Target, ChsH2 C-terminal OB-fold domain-containing protein from *Leptospira ryugenii*: MNTLEWKGTQCKECGFIVAEDVLDCPSCGSSNLESVPIPETGAIYSFTVVHVGFGYMAERAPYILAIIELNPATKLTTVLEDVSDLQKIKIGTQVKLKRIDDQIGPIFSPT
Starting binder, an antibody Fv with a heavy chain (HC) and a light chain (LC): VH: EVQLVESGGGLVQPGGSLRLSCAASGFTDIDYLDHWVRQAPGKGLEWVASIIPVFGTKSYADSVKGRFTISADTSKNTAYLQMNSLRAEDTAVYYCARLVVENIAYWGQGTLVTVSS VL: DIQMTQSPSSLSASVGDRVTITCRASQSISNLLAWYQQKPGKAPKLLIYSATSLQSGVPSRFSGSRSGTDFTLTISSLQPEDFATYYCQQDKTPPFTFGQGTKVEIK

Backbone model:
Amino acid sequence: MNTLEWKGTQCKECGFIVAEDVLDCPSCGSSNLESVPIPETGAIYSFTVVHVGFGYMAERAPYILAIIELNPATKLTTVLEDVSDLQKIKIGTQVKLKRIDDQIGPIFSPT
Amino acid sequence: EVQLVESGGGLVQPGGSLRLSCAASGFTDIDYLDHWVRQAPGKGLEWVASIIPVFGTKSYADSVKGRFTISADTSKNTAYLQMNSLRAEDTAVYYCARLVVENIAYWGQGTLVTVSS
Amino acid sequence: DIQMTQSPSSLSASVGDRVTITCRASQSISNLLAWYQQKPGKAPKLLIYSATSLQSGVPSRFSGSRSGTDFTLTISSLQPEDFATYYCQQDKTPPFTFGQGTKVEIK
């Protein structure tokens, strides 16, 4: 299996997590960062359907943009895949990590 | 009405640092891509860096990797370009641009960065 | 990296002329190409997005077309305010490269 352990970057000052290596926290600007493993399961906190994209995301529309609650202190914004029926997902739906996308980061799917 | 306003340019010695800001107002889009684009005097447009704030996804031109850092504060609707280890060839007008749905692009008026002894 | 080869680098034309500027992408970029106009001392102004779509407020004498990886900006009847430098930019993948520019000058 050629999968590397997937990790994000967490700000030690504000707790914000991003799916990539960064030099400064996107939320507060602090450089006090650490590499952390990202939980591979979570629940939908909110979602919407993006019908018309921008830049290189234009070809991927429509896509489901979601905020995933990984634990009570940690949320991640990403795309959901493998949703055949939008009526079957809601706030609280359990999701799991599906794959790492080079443009989006960790992509999740309903469990 | 949408607007982008760059600030933070100025005169700096080689090896110095500057932080540029791009303040956005009037935008309602939740998905967008912000660019920094520069133009050296008398030269063409050169893409420098991009960020998709909702994902935190960043990319950089090879000429600035390791020296420049793009970031965003979505609560202030502002993008930043931290420029370190500046060189004479970084002298340019720096524009920010925002791509929204359908790839409609909006531009600021630019801020001048001069790197000189 | 995707190279954008823009031609010509400059051209001279008269008011009323039909002007054609081309960009070729080194690989497929779908329709993810923009055309910009820039006048001295000003920021670039979007003319055409998604290869063929006219930006709001841009005169209908401007049009864009695509054939495979070849993209064309056409000005059907050049006006005095159209003397400027024109750039293409691909929006497909980083690095989001620009063409070298085409300066349109009065003949």

Residues are numbered sequentially along each chain as shown. Every structure described here, and every gain, loss or tie in binding, was computed and not measured.

The site on the target combined a greasy patch with a polar rim. Phe54 and Tyr56 lay at its center, beside Val52, Gly53 and Gly55. To one side was a hydrophobic surface of Met57, Leu65, Thr77, Thr78, Val79 and Ile104. Glu59 supplied negative charge near the LC, and Tyr63 and Gln103 offered polar contacts to the HC.

In the starting model, Phe55 of HC CDR2 sat on the hydrophobic surface, while HC Leu33 and Ile52 packed against Phe54 and Tyr56. HC Asp31 hydrogen-bonded to Tyr63, and the backbone of HC Glu102 paired with that of Gly53. On the LC, Leu32 and Lys92 met Glu59, and Phe96 packed on Tyr56. This design was the first parent, the running best against which each variant was judged.

## HC F55R

The binding outlook for the F55R variant was likely negative, by a plain margin, so the parent was kept. Phe55, in CDR2, had packed on the target's Met57, Leu65, Thr78, Val79 and Ile104. Arg55 could not be placed with confidence in the model. A probable reason is that a charged side chain is a poor match for so hydrophobic a surface.

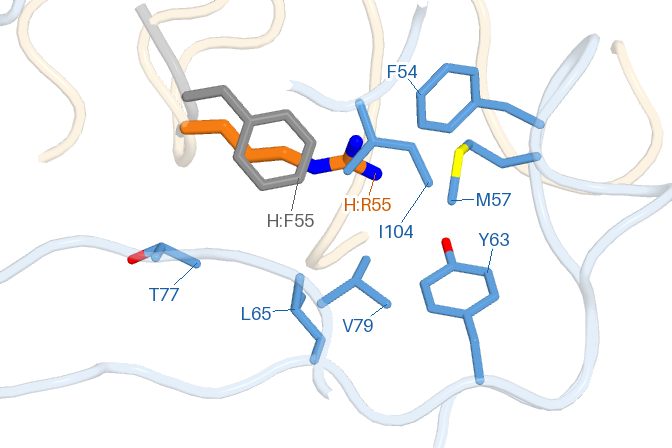
Close-up of the HC F55R swap, with the old side chain in gray, the new one in orange and target residues including Met57, Leu65, Val79 and Ile104 in blue. Dashes in these pictures mark polar contacts in a single prediction; only those that persist from model to model count as bonds in the text.

## HC Y32W with HC L33M

Y32W and L33M, both in HC CDR1, produced much tighter predicted binding than the parent, and the pair was carried forward. Residue 32 stayed at the edge of Phe54 before and after the swap. Met33 kept Leu33's packing on Phe54 and Tyr56. Nearby, HC Ile30 and Asp31 gained contact with Leu65, and HC Leu99 with Gly55. These new contacts may account for part of the gain, but the two swaps were never separated, so neither can claim it.

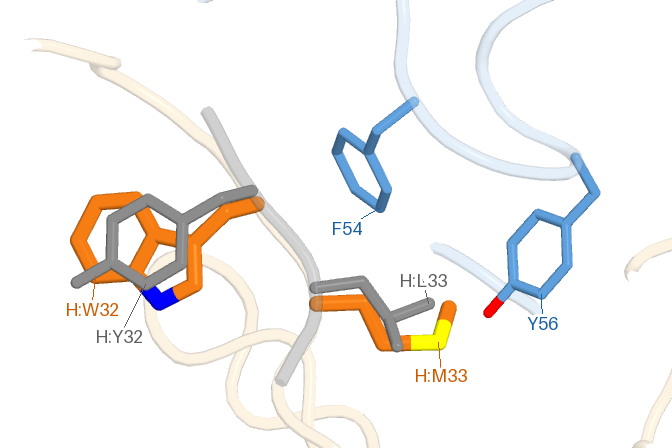
Close-up of the HC Y32W and L33M swaps beside target residues Phe54 and Tyr56.

## LC L32D

The binder bearing L32D was predicted to stick to the target far worse than the parent, which therefore stood. Leu32, in LC CDR1, had packed against the target's Glu59, and Asp32 had no reliable position in the model. The likely problem is charge: the swap placed a second acid beside Glu59, where the two would tend to repel.

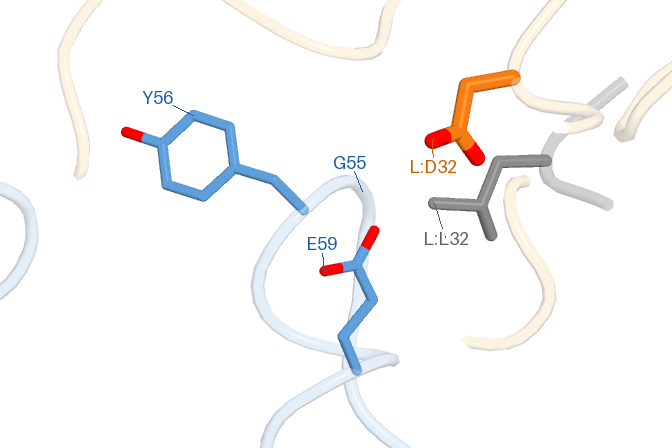
Close-up of the LC L32D swap near target residues Gly55, Tyr56 and Glu59.

## LC S30Q

For S30Q in LC CDR1, the binding outlook was likely negative, again by a plain margin, and the swap was dropped. In the parent, Ser30 came only marginally near Glu59, whereas Gln30 formed a hydrogen bond to it. Across the interface, however, HC Ile30 and Asp31 lost their packing on Leu65. The new polar contact may simply not have repaid that loss.

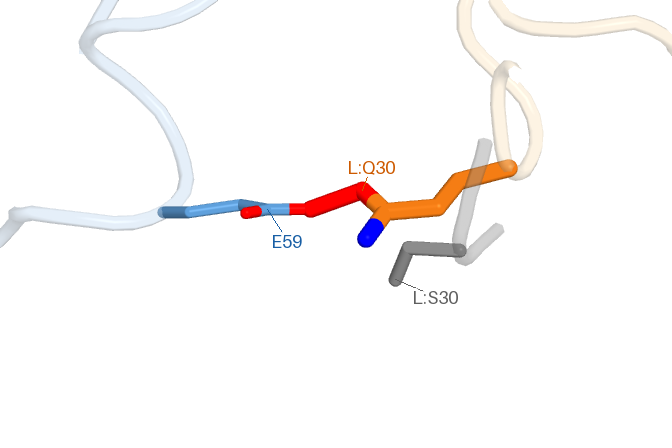
Close-up of the LC S30Q swap beside target residue Glu59.

## HC V54L with LC D91S

V54L in HC CDR2 and D91S in LC CDR3, compared with the parent, produced looser predicted binding, and the parent stayed in place. Val54 had made only slight contact with Thr77, while the larger Leu54 packed on both Leu65 and Thr77. Residue 91 remained at the margin of Gly55 and Tyr56 either way. HC Asp31 lost its contact with Leu65, but the contacts do not clearly explain the result, and the pair leaves open which swap did the harm.

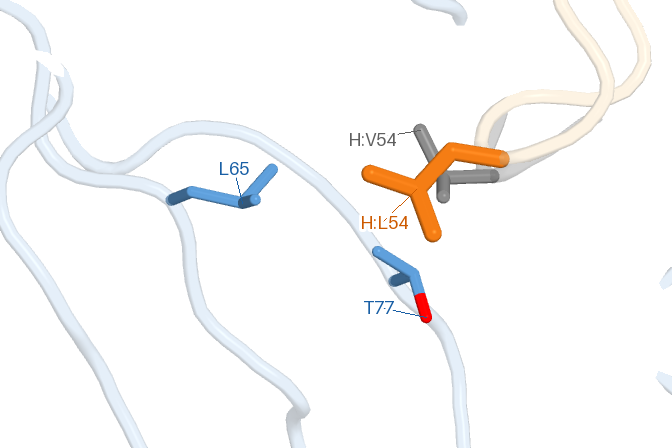
Close-up of the HC V54L swap beside target residues Leu65 and Thr77.

## LC L32M with LC D91L

The binder bearing L32M and D91L was predicted to hold the target far worse than the parent, and neither swap was kept. Met32 still packed on Glu59 and added Gly55, while Leu91 touched Gly55 and Tyr56 as lightly as Asp91 had. The whole binder shifted in the model, though. HC Thr57 gained contact with Ile104, while HC Asp31 lost Leu65 and HC Leu99 lost Gly55. The shift may matter more than the local contacts, but the two swaps cannot be told apart.

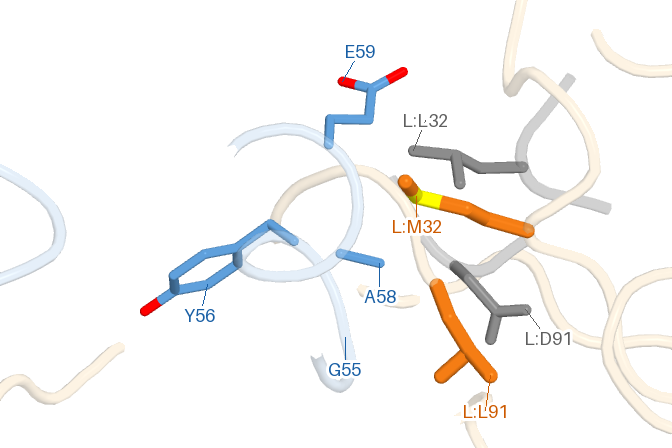
Close-up of the LC L32M and D91L swaps near target residues Gly55, Tyr56, Ala58 and Glu59.

## HC E102S with LC L32V

With E102S in HC CDR3 and L32V in LC CDR1, the binding outlook was likely very negative, so the parent remained. Ser102 preserved the backbone hydrogen bond with Gly53 but lost the packing of Glu102 on Val52. Val32 packed on Gly55 and no longer on Glu59. Elsewhere, HC Asn103 gained packing on Phe54 and HC Leu99 lost Gly55. Both new side chains were smaller, which may have left contacts unfilled, though the share of each swap is unknown.

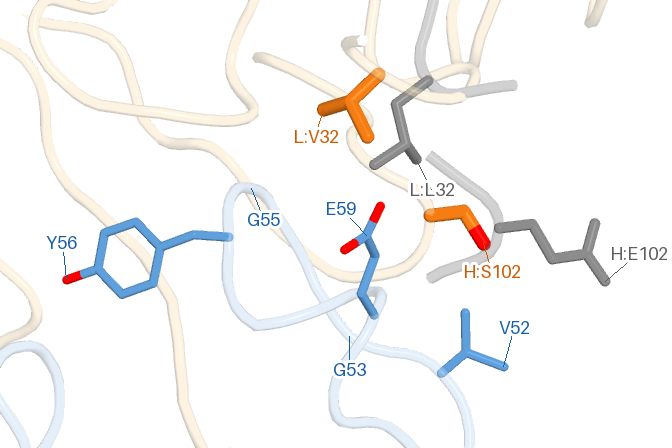
Close-up of the HC E102S and LC L32V swaps near target residues Val52, Gly53, Gly55 and Glu59.

## HC E102V with LC F96Y

E102V in HC CDR3 and F96Y in LC CDR3 together produced much looser predicted binding than the parent, which was retained. Glu102 had packed on Val52 and paired through its backbone with Gly53, and Phe96 had packed on Tyr56. Neither replacement could be positioned reliably, so the model shows what was at stake but not which swap caused the loss.

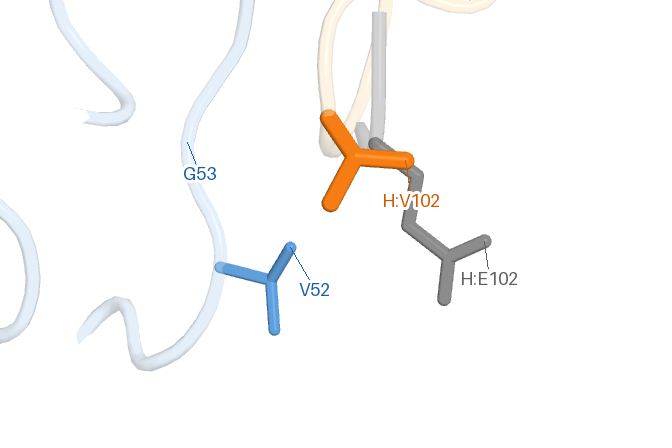
Close-up of the HC E102V swap, laid onto the parent's pose, beside target residues Val52 and Gly53.

## HC F55Y with HC T57I

The binder bearing F55Y and T57I, both in HC CDR2, was predicted to stick to the target far worse than the parent, and the pair was set aside. Phe55 had covered the hydrophobic surface from Met57 to Ile104, now including Thr77. The Thr57 side chain had hydrogen-bonded to the backbone of Gln103. Both new residues lacked a trustworthy placement. Tyr adds a polar hydroxyl where the surface is greasy, and Ile cannot make Thr's hydrogen bond; either change could have contributed.

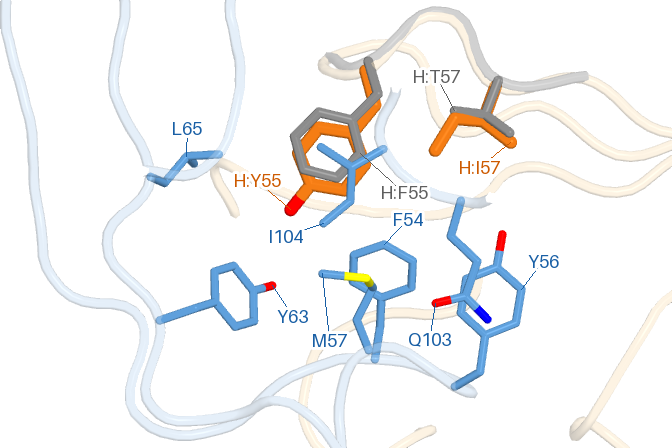
Close-up of the HC F55Y and T57I swaps, laid onto the parent's pose, near target residues including Met57, Leu65, Gln103 and Ile104.

## HC N103S

The binding outlook for N103S, in HC CDR3, was likely positive by a plain margin, and the variant became the new parent. Asn103 had used its side chain to hydrogen-bond to the backbone of Gly55, and the shorter Ser103 did the same. HC Leu99 lost its packing on Gly55. The swap kept the key polar contact, but nothing in the contacts shows why it should improve on Asn.

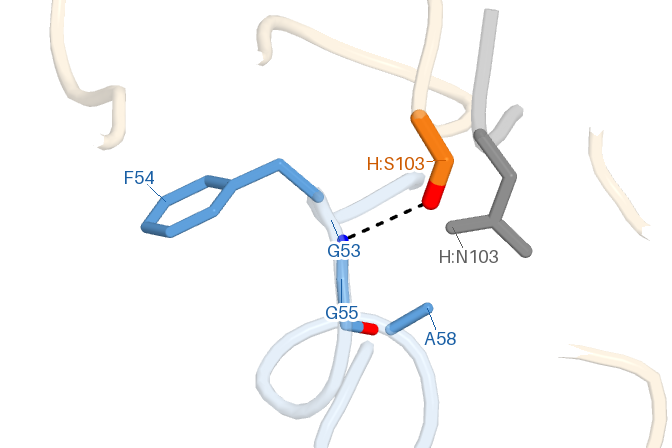
Close-up of the HC N103S swap near target residues Gly53, Phe54, Gly55 and Ala58.

## HC I52N with HC E102K

I52N in CDR2 and E102K in CDR3 produced much looser predicted binding than the parent, so both were discarded. Ile52 had packed on Phe54 and Tyr56, and Glu102 had contacted Val52 and paired with Gly53. The model gave no dependable position for either new residue. Polar Asn is a weak substitute for Ile against two aromatic rings, which may be part of the reason, but the effect of Lys102 was not isolated.

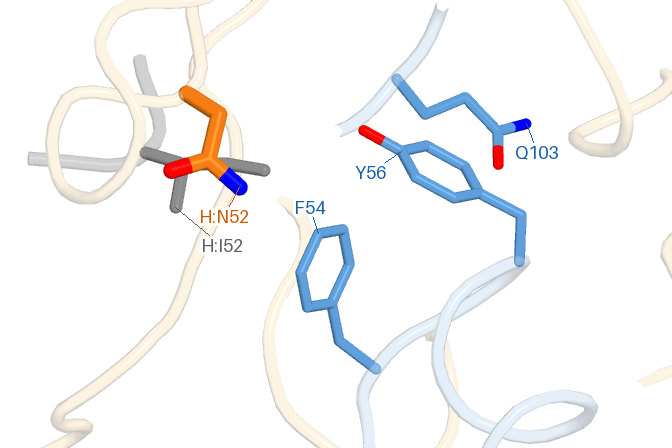
Close-up of the HC I52N swap near target residues Phe54, Tyr56 and Gln103.

## HC D31W with HC E102W

The binder bearing D31W in CDR1 and E102W in CDR3 was predicted to grip the target far worse than the parent, which was left unchanged. Asp31 had packed on Phe54 and Leu65 and hydrogen-bonded to Tyr63, while Glu102 had held its place by Val52 and Gly53. Neither Trp was confidently placed. Two bulky rings may not have fitted where smaller residues had sat, though the blame cannot be divided.

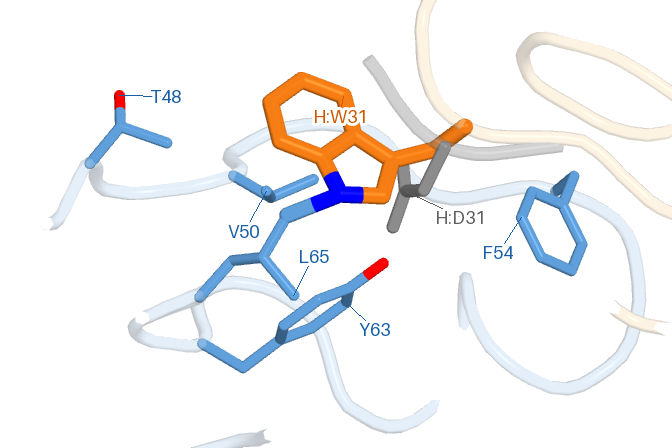
Close-up of the HC D31W swap near target residues including Phe54, Tyr63 and Leu65.

## HC K58R

For K58R in HC CDR2, the binding outlook was likely neutral, and the parent was kept. Lys58 had formed a salt bridge with Glu20 of the target. Arg58 carried the same positive charge but packed on Val22 instead. One contact may have roughly offset the other.

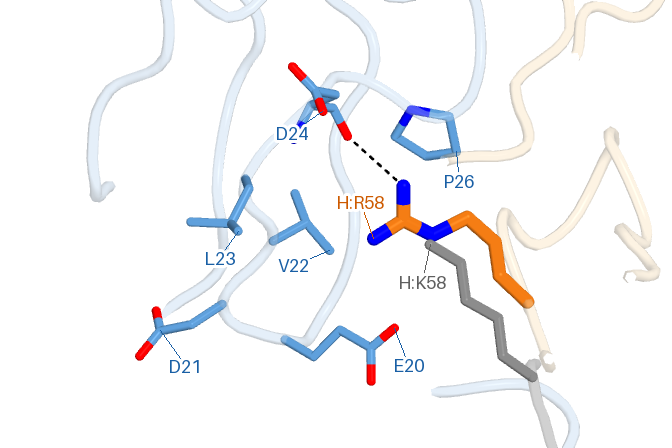
Close-up of the HC K58R swap near target residues including Glu20, Asp21 and Val22.

## HC L99M with LC D91E

L99M in HC CDR3 and D91E in LC CDR3 produced predicted binding equivalent to the parent's, and neither was adopted. Met99 kept Leu99's packing on Phe54 and added Gly55. On the LC, the backbone hydrogen bond between residue 91 and Tyr56 was lost, as was the packing of Lys92 on Glu59. Gains and losses may have canceled, but the pair cannot show whether each swap was neutral alone.

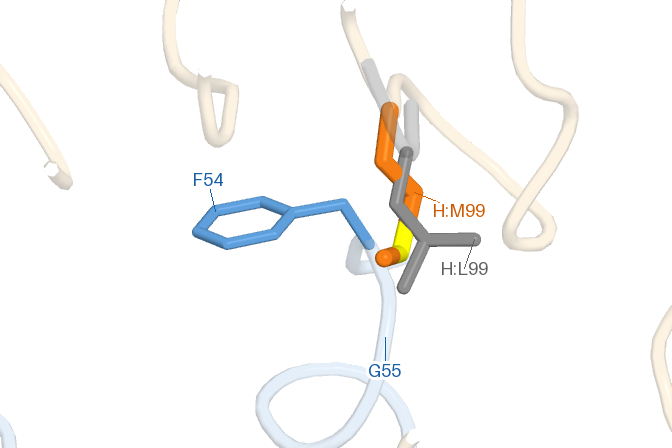
Close-up of the HC L99M swap beside target residues Phe54 and Gly55.

## HC V54I with HC V101K

The binder bearing V54I in CDR2 and V101K in CDR3 was predicted to stick to the target better than the parent, by a plain margin, and it became the new parent. Ile54 packed on Leu65 and Thr77, where Val54 had made only slight contact with Thr77. Lys101 retained Val101's packing on Val52, while HC Phe55 lost Val79. The added hydrophobic contact may have helped, yet Leu54 had made the same contacts in a weaker variant, so contact alone is not a full explanation. Nor can the gain be assigned to one swap.

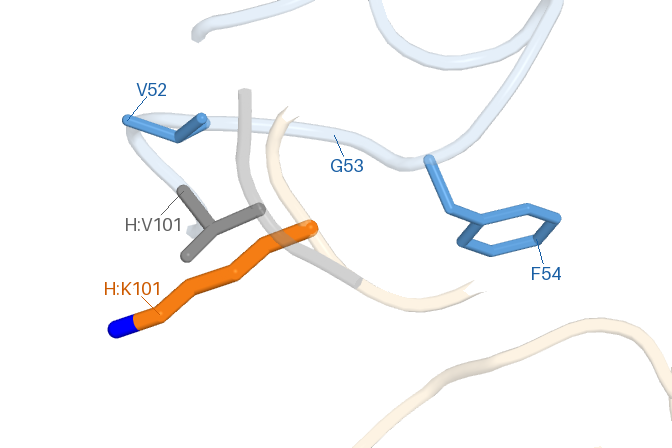
Close-up of the HC V101K swap near target residues Val52, Gly53 and Phe54.

## HC D31T with HC W32F

With D31T and W32F, both in HC CDR1, the binding outlook was likely very negative, and the parent stood. Thr31 still packed on Phe54 but lost Asp31's hydrogen bond to Tyr63. Phe32, like Trp32, lay only at the edge of Phe54. The missing hydrogen bond is the clearest change and a plausible cause, though the smaller ring at 32 may also have mattered.

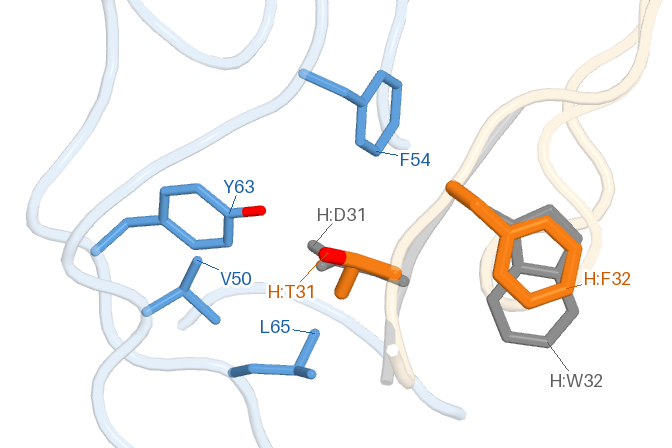
Close-up of the HC D31T and W32F swaps near target residues Val50, Phe54, Tyr63 and Leu65.

## The final design and its lessons

The last parent was the best design overall, predicted to bind far better than the start. It carried Y32W, L33M, V54I, V101K and N103S, all in the HC.

Final binder: VH: EVQLVESGGGLVQPGGSLRLSCAASGFTDIDWMDHWVRQAPGKGLEWVASIIPIFGTKSYADSVKGRFTISADTSKNTAYLQMNSLRAEDTAVYYCARLVKESIAYWGQGTLVTVSS VL: DIQMTQSPSSLSASVGDRVTITCRASQSISNLLAWYQQKPGKAPKLLIYSATSLQSGVPSRFSGSRSGTDFTLTISSLQPEDFATYYCQQDKTPPFTFGQGTKVEIK

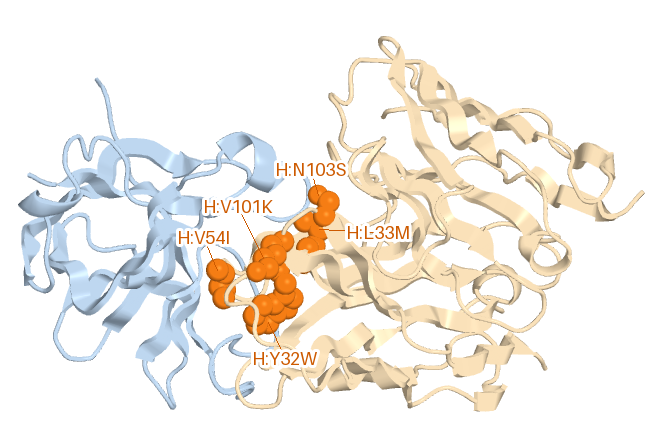
The whole final complex, with the target in pale blue, the binder in pale orange and the side chains that differ from the start as orange spheres.

The predictions favor a binder that covers this target's greasy patch with hydrophobic side chains and places a few polar groups around it. HC Phe55 is the anchor, resting on Leu65, Thr77, Thr78 and Ile104. Arg was unfavorable there, and Tyr failed in a pair. HC Met33 and Ile52 cover Phe54 and Tyr56. Asn at 52 fared badly, but only alongside another swap. At HC 54, Ile appeared in a better variant and Leu in a worse one, both paired, so the preference is tentative.

Among the polar positions, HC Asp31 should probably stay, since it reaches Tyr63 and both variants that replaced it did much worse, each with a second swap. HC Ser103 is favored over Asn, and both bond to the backbone of Gly55. HC Thr57 bonds to the backbone of Gln103, and its replacement by Ile was tested only in a losing pair. HC Glu102 is best left alone: Ser, Val, Lys and Trp all appeared in much weaker variants, though never by themselves.

On the LC, position 32 wants Leu. Asp was strongly unfavorable beside Glu59, and Met and Val appeared only in losing pairs. Ser30 is preferred to Gln, and Lys92 supplies a fitting positive charge for Glu59. Phe96 packs on Tyr56, and its one replacement, Tyr, came in a losing pair. Above all, the predictions advise against placing charge on the hydrophobic patch or an acid next to Glu59, and against assuming that an added contact means tighter binding.